# Pairing a minibinder with the edge of oyster Collectin-12

An exposed β-strand poses a double chemical problem. Its backbone needs hydrogen-bond partners in the right register, while the surface around it mixes greasy side chains with charged ones that are costly to strip of water. This site on Collectin-12 from oysters (Ostreidae) presented such a strand, flanked by helices, to an 80-residue minibinder.

Target sequence: MGRQDLAWLECQKKCAHLVEIETKEKSDWLMTKFLLKEDCGYIFKTCTAWTGLNDRHLEGHYVWDHSNTSMVFTNWYKFEPSKGDARDCVDILRNGEWNDRPCSFLNAFICEKSIRQY

Starting binder: GIKILILVRPNGRIELLVSIKGGWLSSSSSRWLPALEEMARRAAEASEEEDFEYLFEIDDEDFEKFIEQFEEELREQRRQ

Structure prediction before any mutation:
Amino acid sequence: MGRQDLAWLECQKKCAHLVEIETKEKSDWLMTKFLLKEDCGYIFKTCTAWTGLNDRHLEGHYVWDHSNTSMVFTNWYKFEPSKGDARDCVDILRNGEWNDRPCSFLNAFICEKSIRQY
Amino acid sequence: GIKILILVRPNGRIELLVSIKGGWLSSSSSRWLPALEEMARRAAEASEEEDFEYLFEIDDEDFEKFIEQFEEELREQRRQ
């Protein structure tokens, strides 16, 4: 676990990639299975995890790291994204909403991997 | 299809969510990790045509072995 760039590498080592959230259904799935836990602390921005979303290359222009695509579905937490250039990486909060944070923030992370059945 | 979601927590523990749509056929092996055996048992209790999800905790070393064993089972199913 750790910084977003280290999380990216860890997902790659597992032959996976940082999670991309293309739909409300996927957002709800992540929330209910991983993030909405009763043992989270009272600070709302805990029980969080890195995603593949960031605007590192061009401020204000968010791209999913694996697919290299722009956002279609969005689920920003109130008043996010913050203005400014220090919070270039995006995590998902316990309620499924998105928060921009410094990429150096030490966080859990979610990788995803798809396997074909023939 | 099969989708695997991997939550990596700060203490190094991993939560693994395996989502299988379109049924899972398994053959049992004494060489499987207990987590794979339990997943197979639960999948056998579900209808063969139903979607199946299994969420469990696993450590980093067992994660690698689980994925290897799971992918080998899928390859065996393709061979018939």

All structures and binding outcomes here came from computation, and none was measured.

In the starting model, the binder's first strand paired with the target strand running from F109 to I115. The binder's sheet covered target W29, K33 and F34, while its second helix reached target K14, K113 and I115. Each trial made one mutation in the parent, meaning the best design up to that point.

## The sheet against the target's helices

Trial 1 made E53L in the binder's third strand. E53 had rested against target W29, hydrogen-bonded to it and formed a salt bridge with target K33. In a phrase, predicted binding was far worse. The variant could not be placed on the target with confidence. Leucine can make neither polar interaction, which suggests that hydrophobic contact alone was a poor substitute here.

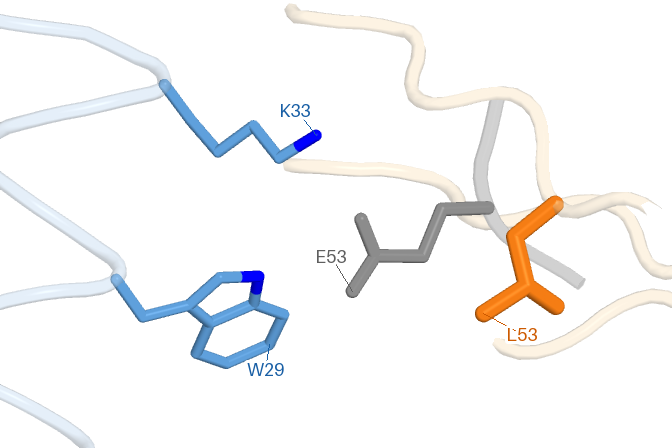
E53L overlaid on the parent's pose near target W29 and K33, with the old side chain gray, the new one orange and target residues blue. Here and below, any dashes link polar atoms that lie close in one sampled model; the text counts only contacts that most of the models share.

Trial 2 made E15Q in the second strand, where the glutamate had formed a salt bridge with target K37. The computed verdict was a roughly equivalent binder. Q15 gave up the bridge and lay against target F34. The charge pair may have been worth little, or the new contact may have offset its loss.

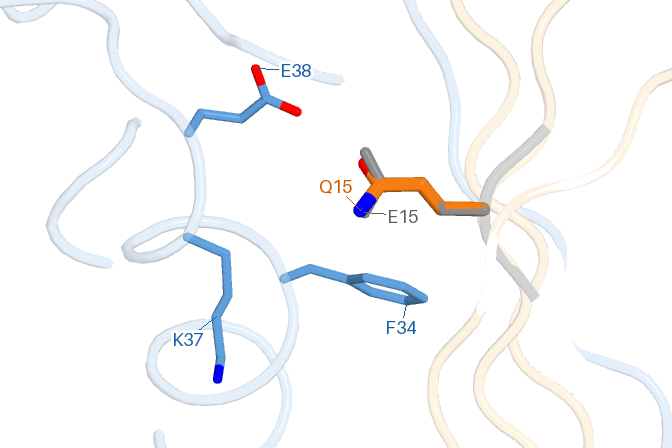
E15Q with target F34, K37 and E38.

Trial 3 made S19A, also in the second strand, where the serine had sat against target W29. Taken on its own, this mutation appeared to disfavor predicted binding strongly. No reliable model of the complex emerged. Alanine lacks only the hydroxyl, so that group may have mattered, but the parent's contacts did not explain so large an effect.

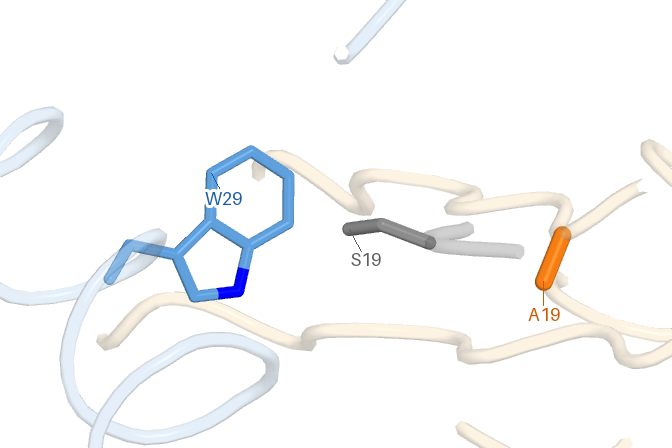
S19A overlaid on the parent's pose beside target W29.

Trial 4 made L7Q in the first strand, replacing a leucine in contact with target F34. Modelled binding fell far below the parent's, and the variant's position on the target was uncertain. A polar amide was probably costly to bury in this hydrophobic spot.

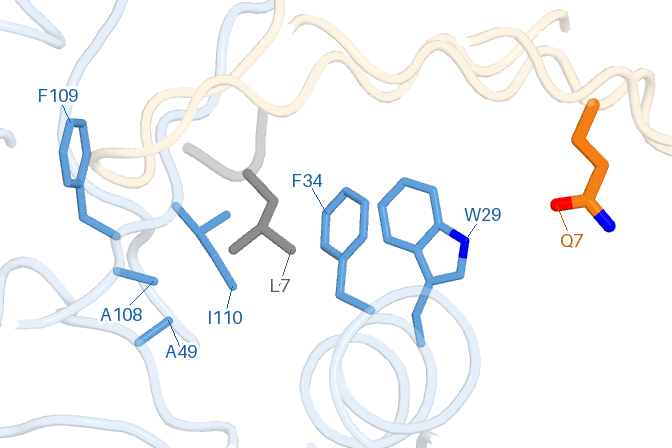
L7Q overlaid on the parent's pose among target W29, F34, A49, A108, F109 and I110.

Trial 5 made I14W in the second strand, where the isoleucine had only grazed target K14. The prediction came out much worse. W14 made fuller contact with that lysine, but binder I6 lost its contact with it and binder D60 lost its salt bridge to it. The bulky indole seems to have displaced more useful partners.

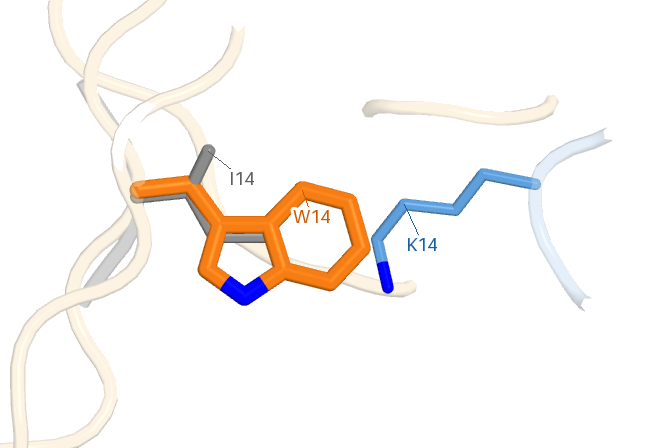
Binder mutation I14W beside target K14.

## The paired strand

Trial 6 made L5M in the first strand. L5 had touched target W29, F34 and E112. The computed verdict was an improved binder, and this variant became the parent. M5 kept those neighbors and also reached target V19 and L30. Methionine is longer than leucine, unbranched and flexible, which likely let it fill the hydrophobic recess more completely.

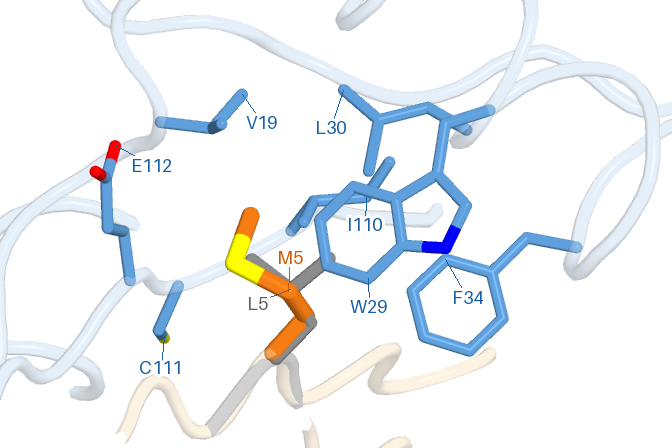
L5M with target V19, W29, L30, F34, I110, C111 and E112.

Trial 7 made V8N. The valine had leaned on target F109, and the two had shared a backbone hydrogen bond. This mutation appeared to favor binding in the prediction, so it joined L5M in the parent. N8 preserved both interactions and added a hydrogen bond from its side chain to the F109 backbone, plausibly securing the end of the strand pairing. Elsewhere, binder I67 gained contact with target K113, while binder P10 drew away from target A108.

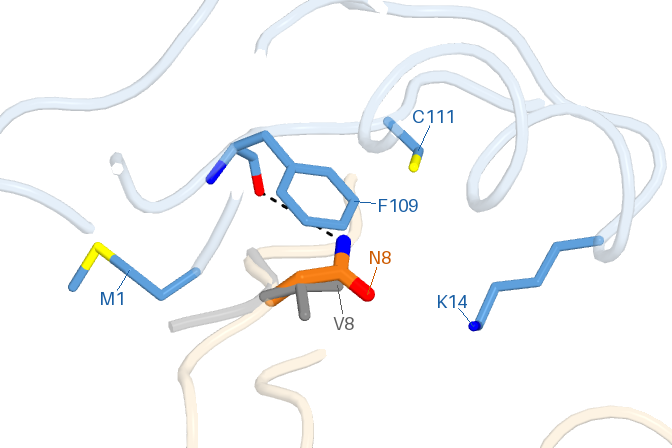
V8N with target M1, K14, F109 and C111.

## The second strand

Trial 8 made L17S, replacing a leucine that had lain across target W29, K33 and F34. Predicted binding was worse than the parent's. S17 still touched both aromatic residues but no longer reached K33. The contacts of binder M5 with target L30 and binder S19 with target W29 also disappeared, as did the salt bridge from binder E53 to K33. Leucine's bulk had apparently supported the whole cluster.

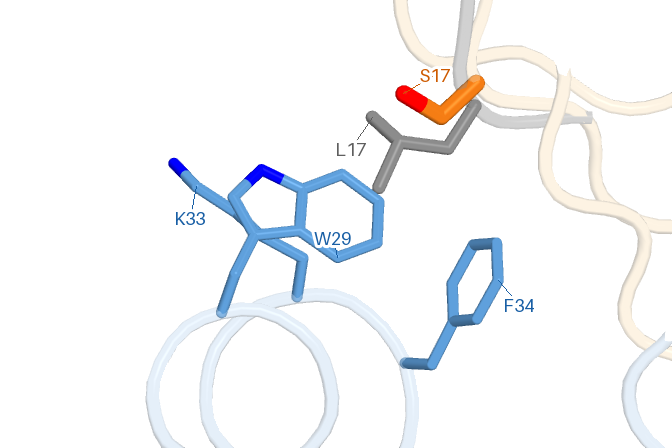
L17S with target W29, K33 and F34.

Trial 9 made I20P, at a position that had just brushed target Q117. The modelled result was far worse. P20 held no consistent contact with the target, but losing so faint a touch hardly explained the drop. Proline lacks a backbone NH and fits poorly within sheets, so it may have distorted the binder's own strand.

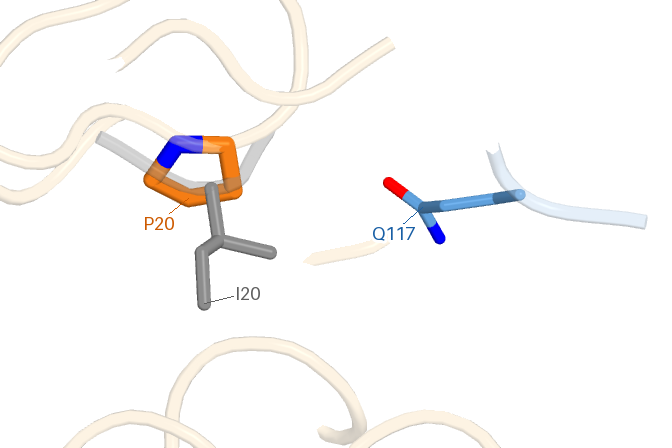
I20P near target Q117.

Trial 10 made E15R, reversing the charge that had paired with target K37. The computed verdict was a binder of about equal standing. R15 formed a salt bridge with target D39, hydrogen-bonded to the backbone of target F34, and touched F34 and L36. Meanwhile, binder K3 gained contact with target W29, and binder I4 lost contact with target I115. The long side chain found new partners, with no evident net benefit.

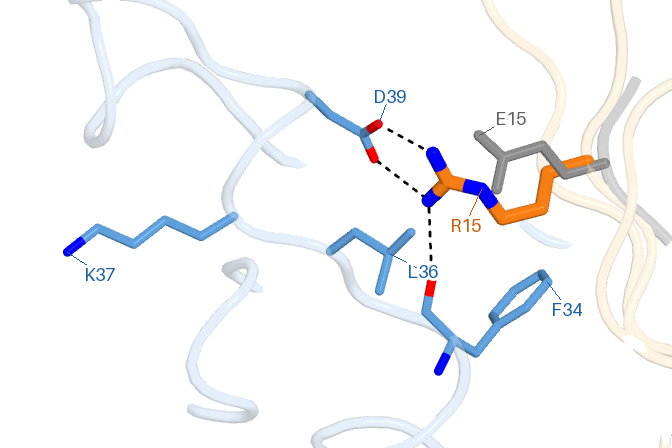
E15R with target F34, L36, K37 and D39.

Trial 11 made E15D, shortening the acidic partner of target K37. This mutation appeared neutral for predicted binding. D15 kept the salt bridge and also touched target F34. Since acidic, neutral and basic side chains all fared alike, position 15 probably contributed little through its charge. The parent retained E15.

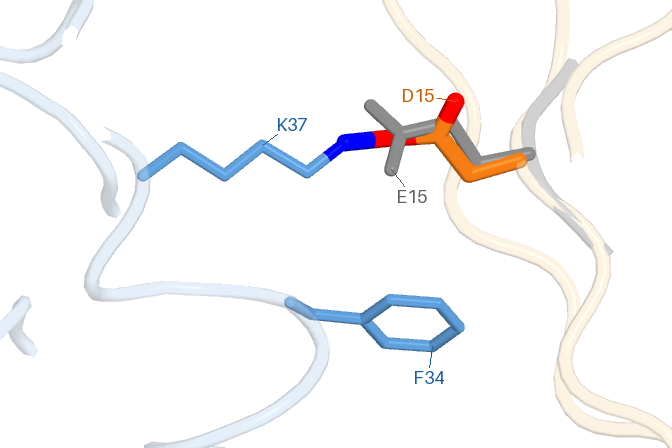
E15D with target F34 and K37.

## The first strand and its flanks

Trial 12 made L7F, putting a ring in place of the leucine beside target F34. Modelled binding was on par with the parent's, and L7 stayed. F7 touched target F34, L35, A108 and I110. Read together with L7Q, this suggested that the position needed a hydrophobic side chain but gained little from extra size.

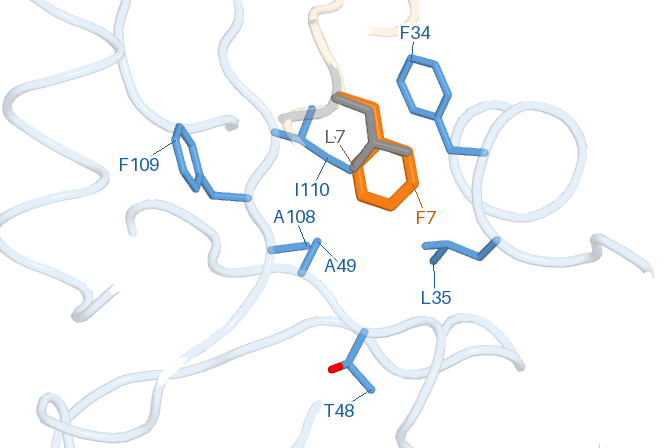
L7F with target F34, L35, T48, A49, A108, F109 and I110.

Trial 13 made I2E. The isoleucine had lain against target I115 and Q117, with a backbone hydrogen bond to I115. In a word, predicted binding was worse. E2 kept that bond and still touched I115, but lost Q117. A carboxylate was probably a poorer neighbor for the nonpolar I115 than isoleucine had been.

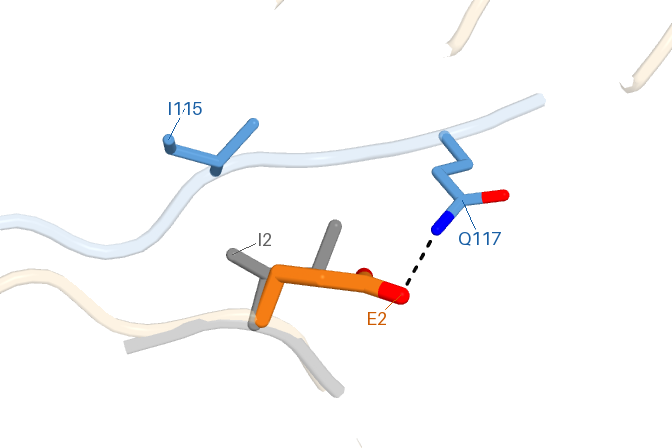
I2E with target I115 and Q117.

Trial 14 made R9Y, replacing an arginine that had sat close to the similarly charged target K37. The computed verdict was an impaired binder. Y9 made only glancing contact with target M1 and K37. Removing a possible repulsion had not been enough, and the contacts did not reveal what the arginine had contributed.

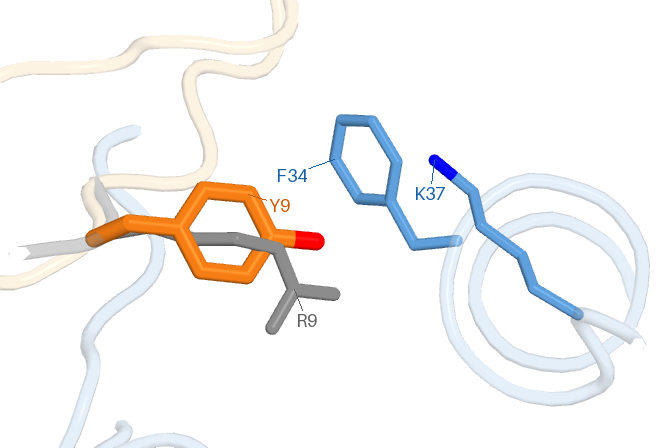
R9Y near target F34 and K37.

Trial 15 made N8L. The asparagine had touched target F109 and bonded to its backbone through both main chain and side chain. This mutation appeared to disfavor predicted binding. L8 kept the main-chain bond and touched target F109 and K14, but could not make the side-chain bond, and binder E71 lost contact with target I115. Asparagine had now outperformed both valine and leucine, supporting the inference that its amide was the useful feature.

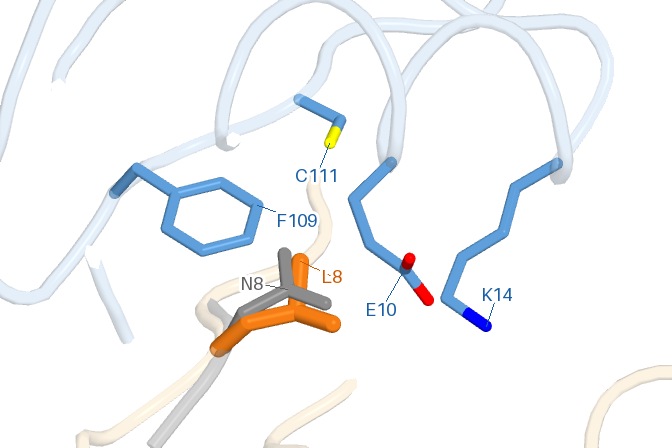
N8L with target E10, K14, F109 and C111.

Trial 16 made I2D, again replacing the isoleucine beside target I115 and Q117. Modelled binding was weaker than the parent's. D2 retained the backbone bond and contact with I115 and formed a hydrogen bond to Q117. However, binder E71 lost contact with target I115, and binder R78 with target Y118. Both acids had fallen short, suggesting that hydrophobic cover mattered more here than an added hydrogen bond.

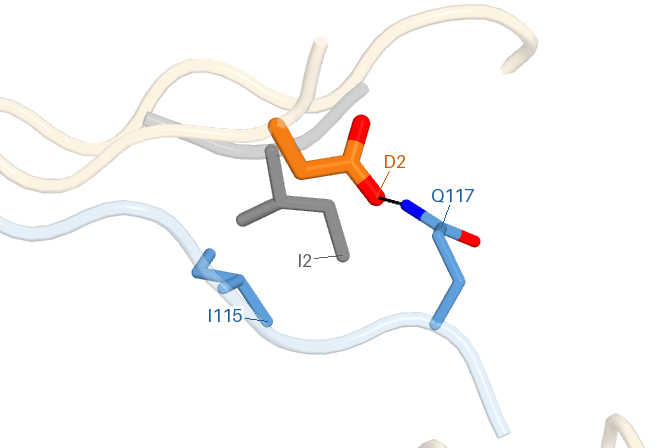
I2D with target I115 and Q117.

## What the target wants from a binder

The best design carried L5M and V8N. It was predicted to bind better than the starting design, with a confidently modelled interface.

Final binder: GIKIMILNRPNGRIELLVSIKGGWLSSSSSRWLPALEEMARRAAEASEEEDFEYLFEIDDEDFEKFIEQFEEELREQRRQ

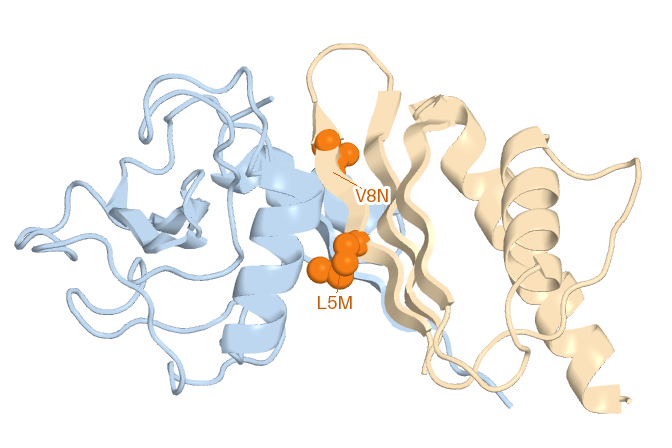
The whole final complex, with the target pale blue, the binder pale orange and the side chains that differ from the start as orange spheres.

The predictions favored a binder whose positions 2, 4, 6 and 8 pair through their backbones with target I115, K113, C111 and F109. Along that strand, they preferred isoleucine to an acid at 2, flexible methionine at 5, a hydrophobic leucine or phenylalanine at 7, and a hydrogen-bonding asparagine at 8. Over target W29, K33 and F34, they favored a mixed surface, with leucine at binder position 17 for bulk, serine at 19, and glutamate at 53 for its hydrogen bond and salt bridge. Binder position 15 tolerated every polar side chain tried.

The models argued against putting small or polar residues in place of binder L7 and L17, removing the polar groups of S19 and E53, crowding target K14 with tryptophan, or placing proline at binder position 20. They also preferred arginine to tyrosine at binder position 9, despite the like charge nearby. A new contact was best judged by its chemistry and by what it cost its neighbors, since added contacts alone often brought no predicted gain.